# Antibody Fv variants against an HPr domain-containing protein

Target, an HPr domain-containing protein from Eubacteriales: MPEAVAEELCVKFRNIDEIQGFAKAVNQFDGDVDLKQGRITIDAKSLLGICSMNIEEEMELQVFNGDAEELKELIKKFLV

Starting Fv, with heavy chain (HC) and light chain (LC) each numbered sequentially: VH: DVQLQESGPSLVKPSQTLSLTCSVTGDSVTNYAVSWIRKFPGNRLEYMGFVFPDGLTVYNPSLKSRISITRDTSKNQYYLDLNSVTTEDTATYYCANLENDYWGQGTLVTVSA VL: DIVLTQSPATLSVTPGNSVSLSCRASQSVVNQLHWYQQKSHESPRLLIKYASQSVSGIPSRFSGSGSGTDFTLSINSVETEDFGMYFCQQDGTLPLTFGGGTKLEIK

Folding the sequences together gives this model.
Amino acid sequence: MPEAVAEELCVKFRNIDEIQGFAKAVNQFDGDVDLKQGRITIDAKSLLGICSMNIEEEMELQVFNGDAEELKELIKKFLV
Amino acid sequence: DVQLQESGPSLVKPSQTLSLTCSVTGDSVTNYAVSWIRKFPGNRLEYMGFVFPDGLTVYNPSLKSRISITRDTSKNQYYLDLNSVTTEDTATYYCANLENDYWGQGTLVTVSA
Amino acid sequence: DIVLTQSPATLSVTPGNSVSLSCRASQSVVNQLHWYQQKSHESPRLLIKYASQSVSGIPSRFSGSGSGTDFTLSINSVETEDFGMYFCQQDGTLPLTFGGGTKLEIK
């Protein structure tokens, strides 16, 4: 039987418009959300924070408060 | 200990290109997004654009046809070019990293015949 | 572009009194609203981030509140060093925009 995998949420953006859409979607969520890339961690609700990362690569998403399934639905189209 | 400092001419004639340099010390330019922001007489601030660590640029659409922001990683510098200036471009120009609240001291550029 | 309207344009206050500065956005920026102070001949300095979060090194008499379109910077017991310009700035939507500023001056 397959082991239940703790979902590693990853996002990727093609352009600045997608980054804006993502930040707006995450801002609807009433929880704390971080994006990580290597050793860098930023607030996923911060448009400038996201833009300070290497946007050509995937970013790992971490949820600390709130309903992770709700967040997944809000950001579904950005998930890798 | 990161510091930013603007440099360039203090007087530019109308229709010329305004060219400014932002020098970064204490770290590599490839580690920072740098924004250019200007303050007009009368205390109005305008975001002009910025360069991300990976080299992506984003410009204020109001300046898109006239602005270029570039960098030289070997000199640890960012550059602002604003073409076809008028007296309305007279302002104090800042380079900044907004995420960490690092600002240069600002440089006043007057556009005058 | 999101327009940030600050009021009042000028606020005269006697040191020791408390004040509130308003910033209204033309569209919701959720909590992506920051407050800066700029004194004469100085660069801007971040006072409050994300509407209400404190910034290291900023006196506790500065506080922020609001979300969406209506935001307030409060200065409890104004000191003489607090006089200068105050700007709100949003980074929820590109391009980044600043408010027109409130000048805080001695009464």

All structures and binding outcomes here are computer predictions, not measurements.

## The N27 edge and neighbouring loops

The first variant, LC V30->Y in CDR-L1, was predicted to be strongly beneficial. The valine had rested against target N27, while the tyrosine covered both N27 and Q28. Its longer, flat side chain probably buried more of this polar helix surface. This variant became the parent.

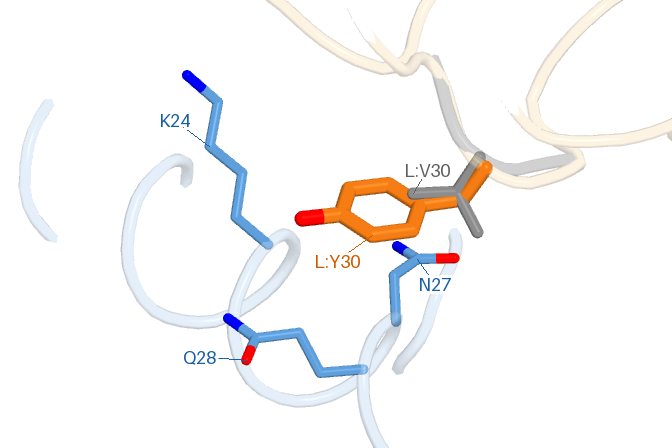
LC V30->Y beside target K24, N27 and Q28, with the old side chain gray, the new one orange and target residues blue. Only one of the repeated predictions is pictured each time, with dashes for its possible hydrogen bonds; the text goes by what most predictions agree on, which may be fewer bonds.

Combining HC F50->Y (CDR-H2) with LC Y30->R, N31->R (CDR-L1) and D91->Y (CDR-L3) was predicted to be strongly deleterious. No reliable pose emerged, so the cause was unclear. In the parent, HC F50 and LC D91 had both met target L48, LC Y30 had covered N27 and Q28, and LC N31 had grazed N27.

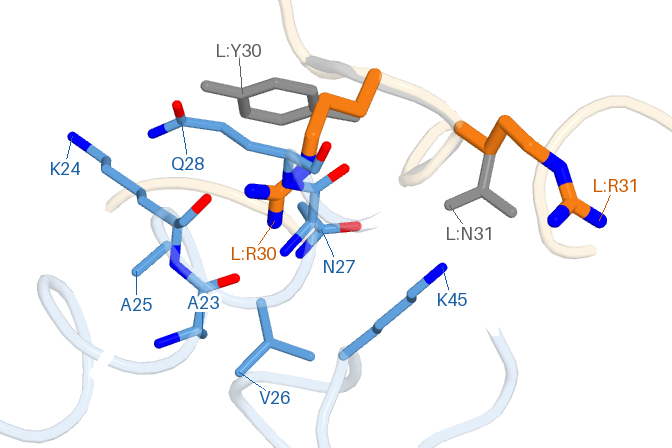
LC Y30->R and N31->R, overlaid on the parent's pose, near target K24, N27, Q28 and K45.

HC A33->V (CDR-H1), HC P53->L (CDR-H2) and LC G92->Y (CDR-L3) were together predicted to be beneficial. HC V33 settled against target C51 and S52, where alanine had only brushed S52, and LC Y92 lay across K24 and N27, which glycine could scarcely reach. HC L53 lost the proline's contact with S52. Filling space beside two very small residues plausibly outweighed that loss, though no mutation was tested alone. All three were carried into the new parent.

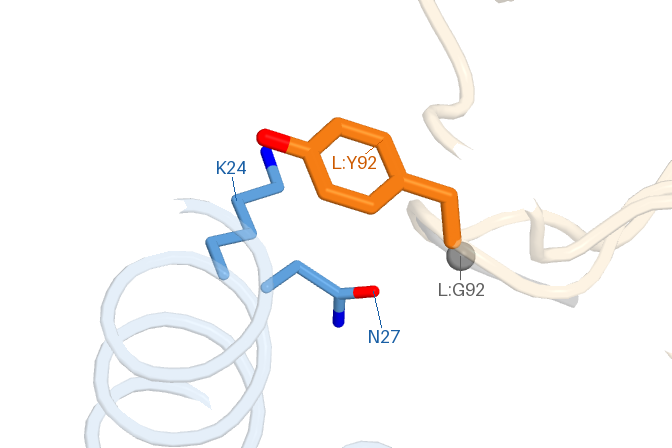
LC G92->Y with target K24 and N27.

## Around target L48 and C51

A variant with HC V33->R, F50->L and D54->P, spanning CDR-H1 and CDR-H2, was predicted to be deleterious. The arginine kept target S52 but lost C51, and the leucine only skimmed L48, where phenylalanine had engaged L48 and C51. Proline removed a negative charge near target E56, but any relief was apparently too small to offset the thinner hydrophobic packing.

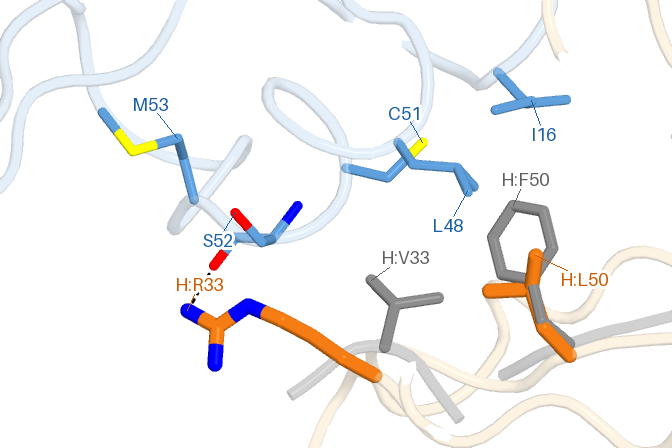
HC V33->R and F50->L near target L48, C51 and S52.

The prediction for HC V58->L (CDR-H2), HC E99->M (CDR-H3), LC Y30->L and LC L96->Y (CDR-L3) was strongly deleterious. The complex could not be placed with confidence, leaving the damage unassigned. The replaced residues had supported widely separated sites: HC V58 at target I16, LC Y30 at N27 and Q28, and HC E99 and LC L96 at L48.

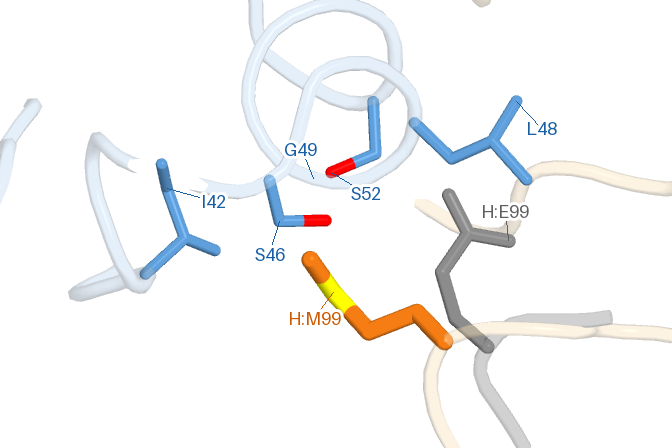
HC E99->M near target S46, L48, G49 and S52.

On its own, HC E99->Q was predicted to be neutral. Glutamine stayed against target L48 but lost the glutamate's hydrogen bond to the G49 backbone, suggesting that neither this bond nor the charge was essential. The parent kept E99.

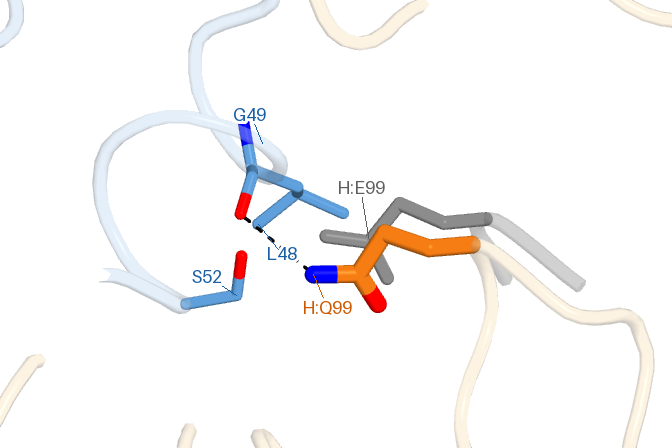
HC E99->Q with target L48, G49 and S52.

## CDR-L3 and its surroundings

LC D91->N, Y92->W and L94->R, all in CDR-L3, were jointly predicted to be strongly deleterious. N91 reached target L48, and W92 preserved the contacts with K24 and N27. LC R94 kept I16 and gained a salt bridge to D17 and another hydrogen bond to Q20, but gave up the leucine's packing against Q20 and L47. HC F50 also came away from L48. The new polar bonds may have been a poor exchange for nonpolar burial.

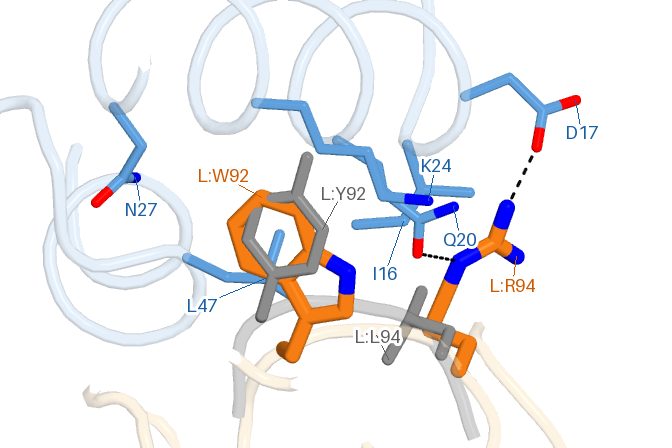
LC L94->R and Y92->W among target I16, D17, Q20, K24, N27 and L47.

The single mutation LC L96->I was predicted to be neutral and was not kept. Isoleucine met target L48 as leucine had, consistent with their similar size and hydrophobicity. Elsewhere, LC Y50 gained a hydrogen bond to target S46 while LC T93 lost one to Q20.

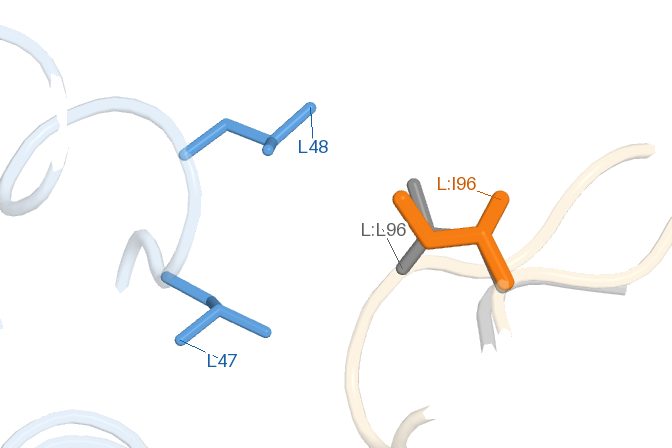
LC L96->I beside target L47 and L48.

Next came HC F50->L, HC L98->Y (CDR-H3), LC Y30->V and LC T93->S (CDR-L3), a set predicted to be deleterious. HC Y98 still contacted target L48, and LC S93 retained the hydrogen bonds to Q20 and K24. However, HC L50 again made little contact with L48, and LC V30 lost Q28 and only grazed N27. The two lost aromatic rings were the likeliest cause, particularly as tyrosine had already outperformed valine at LC 30.

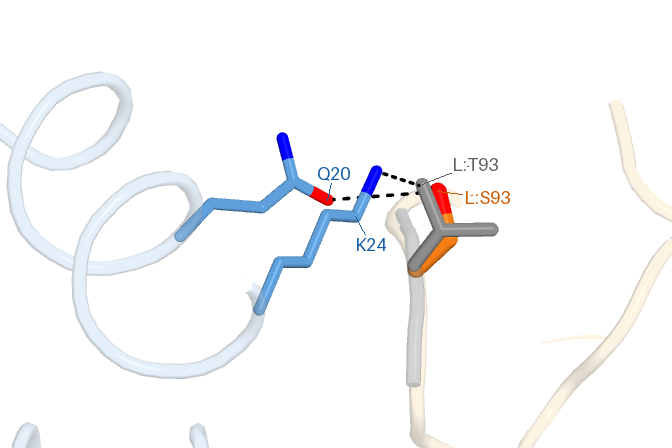
LC T93->S with target Q20 and K24.

LC L96->R alone was predicted to be strongly deleterious. Leucine had nestled against target L48, whereas arginine made only glancing contact with L47, L48 and C51. HC F50 also lost L48, and HC V33 lost C51. Given the tolerance for isoleucine, a long, charged side chain appeared to disrupt this hydrophobic centre.

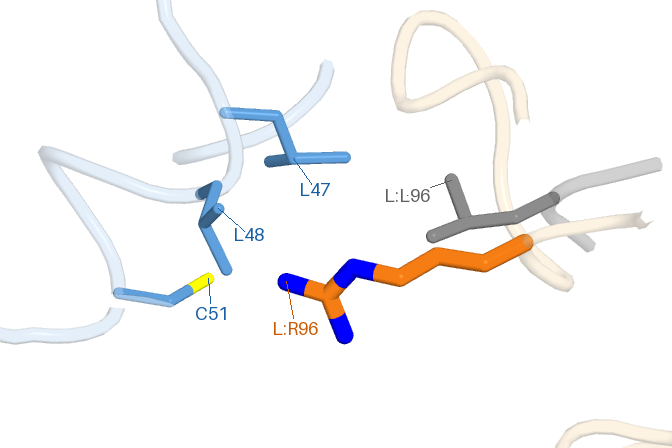
LC L96->R near target L47, L48 and C51.

Changing LC Y30->W and Q32->L in CDR-L1, along with LC D91->L and T93->L, gave a strongly deleterious prediction. W30 still covered target N27 and Q28, and L91, like the aspartate, hardly reached L47. L32 lost the glutamine's hydrogen bond to N27 and its contact with K45, while L93 could not replace the threonine's bonds to Q20 and K24. This polar rim probably needed some hydrogen-bonding partners, which leucines could not supply.

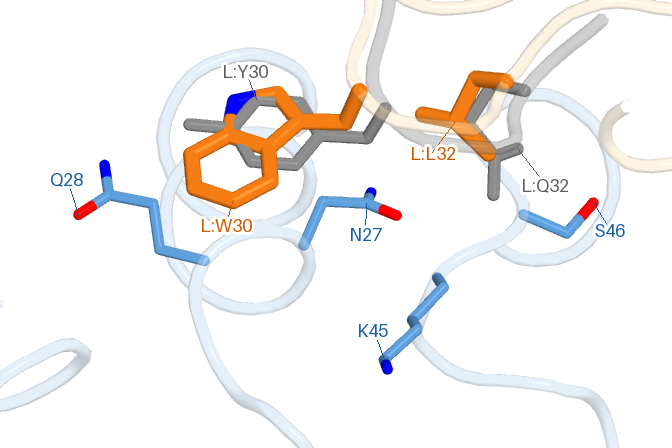
LC Q32->L and Y30->W near target N27, Q28, K45 and S46.

## CDR-H2 and the adjoining light-chain loops

HC F52->L (CDR-H2) with LC D91->V, Y92->E and L96->Y was predicted to be strongly deleterious. The phenylalanine had spanned target I16, I19, C51 and I55, but leucine held only C51. LC V91 made no stable contact, LC E92 largely withdrew from K24 and N27, and LC Y96 remained on L48. Packing thinned on both sides of the interface, so no single mutation could be blamed.

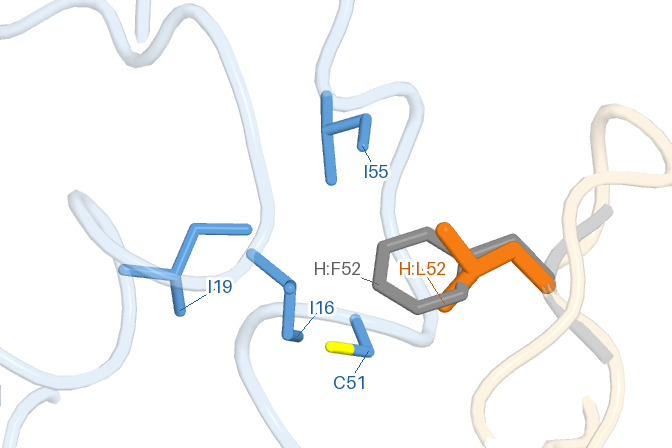
HC F52->L with target I16, I19, C51 and I55.

For HC N31->L (CDR-H1), F50->D and L98->F together with LC L96->R, the predicted effect was strongly deleterious. No dependable pose was found. HC N31 had only brushed target S52, but the other three had surrounded L48. LC R96 had already been damaging alone, and HC D50 presumably put another charge in the same nonpolar site.

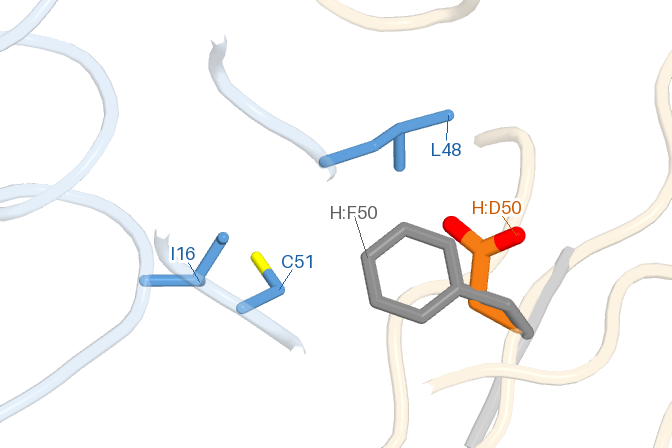
HC F50->D, overlaid on the parent's pose, near target I16, L48 and C51.

The combination of HC F50->M, LC T93->I and LC L94->A was predicted to be strongly deleterious, and its binding mode remained uncertain. It removed the ring beside target L48 and C51, the hydroxyl bonded to Q20 and K24, and most of the side chain against I16, Q20 and L47. Any of these losses could have contributed.

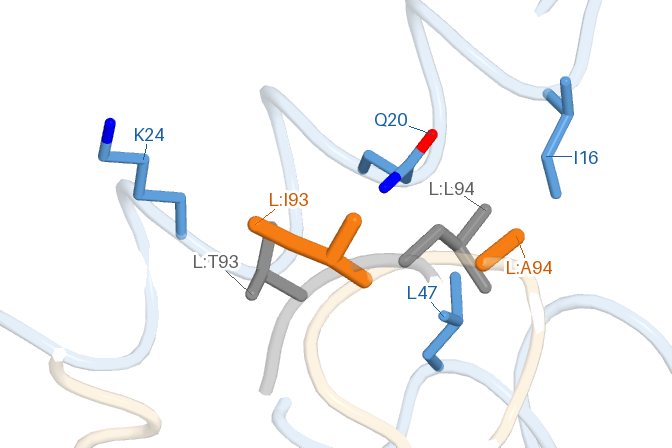
LC L94->A and T93->I near target I16, Q20, K24 and L47.

HC F52->L with LC D91->A, T93->S and L96->V was predicted to be beneficial. HC L52 kept target C51 and I55 but released I16 and I19. LC A91 fitted against L48, where the parent's aspartate had only skimmed L47. LC S93 kept the bond to K24 but not Q20, and LC V96 eased away from L48. Elsewhere, HC D54 reached I55 and E56, and LC Y50 bonded to S46.

Removing a charge beside the hydrophobic centre may have helped, but asparagine, valine, leucine and tyrosine at LC 91 had all appeared in deleterious combinations. Alanine's small size or its accompanying mutations may therefore have mattered. All four mutations entered the new parent.

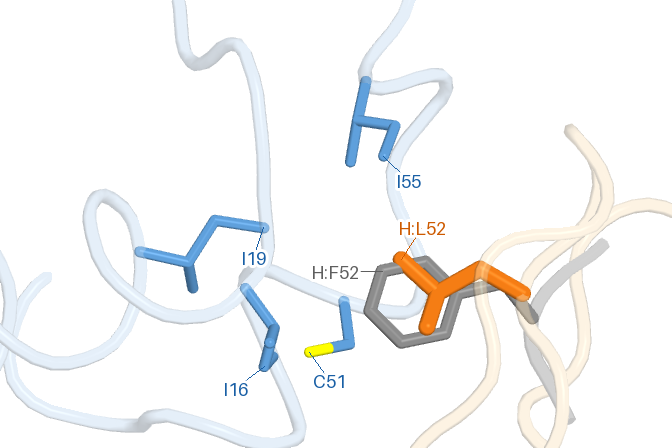
HC F52->L beside target I16, I19, C51 and I55.

HC N31->Q, HC L52->Y and LC Y50->T (CDR-L2) were predicted to be neutral as a group. HC Q31 remained peripheral, near target I40 and S52. HC Y52 kept C51 and I55 and added hydrogen bonds to the M53 and I55 backbones, while LC T50 lost the tyrosine's packing and hydrogen bond at S46. Gains and losses may have cancelled, and the parent was retained.

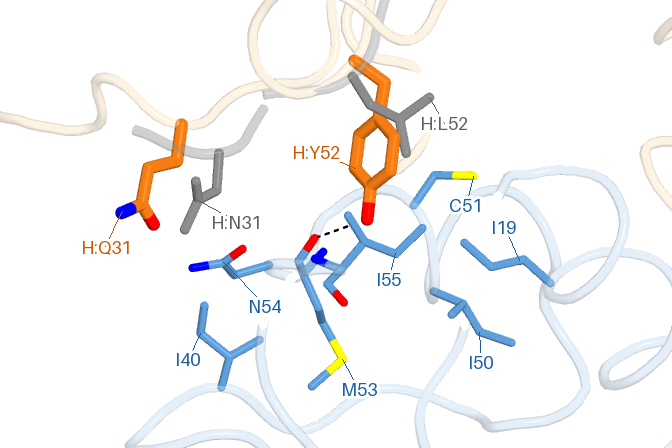
HC L52->Y and N31->Q near target I40, C51, M53 and I55.

## What the target wants

The best design carried HC A33->V, F52->L and P53->L with LC V30->Y, D91->A, G92->Y, T93->S and L96->V. It had a confidently modelled interface and was predicted to bind far better than the starting Fv.

Its sequence: VH: DVQLQESGPSLVKPSQTLSLTCSVTGDSVTNYVVSWIRKFPGNRLEYMGFVLLDGLTVYNPSLKSRISITRDTSKNQYYLDLNSVTTEDTATYYCANLENDYWGQGTLVTVSA VL: DIVLTQSPATLSVTPGNSVSLSCRASQSVYNQLHWYQQKSHESPRLLIKYASQSVSGIPSRFSGSGSGTDFTLSINSVETEDFGMYFCQQAYSLPVTFGGGTKLEIK

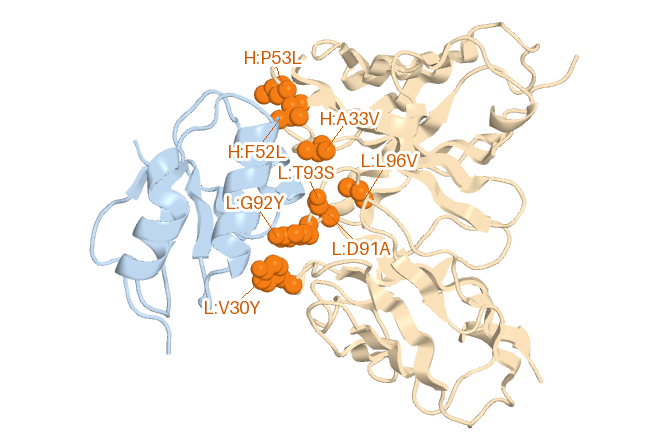
The final complex, with the target pale blue, the binder pale orange and side chains that differ from the start as orange spheres.

The predictions favored a largely nonpolar enclosure for target L48 and C51, built from HC V33, F50 and L98, a small residue at LC 91 and an aliphatic one at LC 96. HC 99 accepted glutamate or glutamine, and leucine, phenylalanine or tyrosine could serve at HC 52, facing C51 and I55. LC L94 covered target I16, Q20 and L47.

Along the polar helix, the predictions favored tyrosine at LC 30, the only gain shown in isolation. The best design paired it with another tyrosine at LC 92 over K24 and N27, glutamine at LC 32 and a small hydroxyl side chain at LC 93.

The clearest thing to avoid was arginine at LC 96. Replacing HC F50 or LC L94, or making LC 32 and 93 hydrophobic, was also disfavored, though only ever in combination with other mutations. Extra polar bonds did not by themselves signal better predicted binding when packing was lost elsewhere.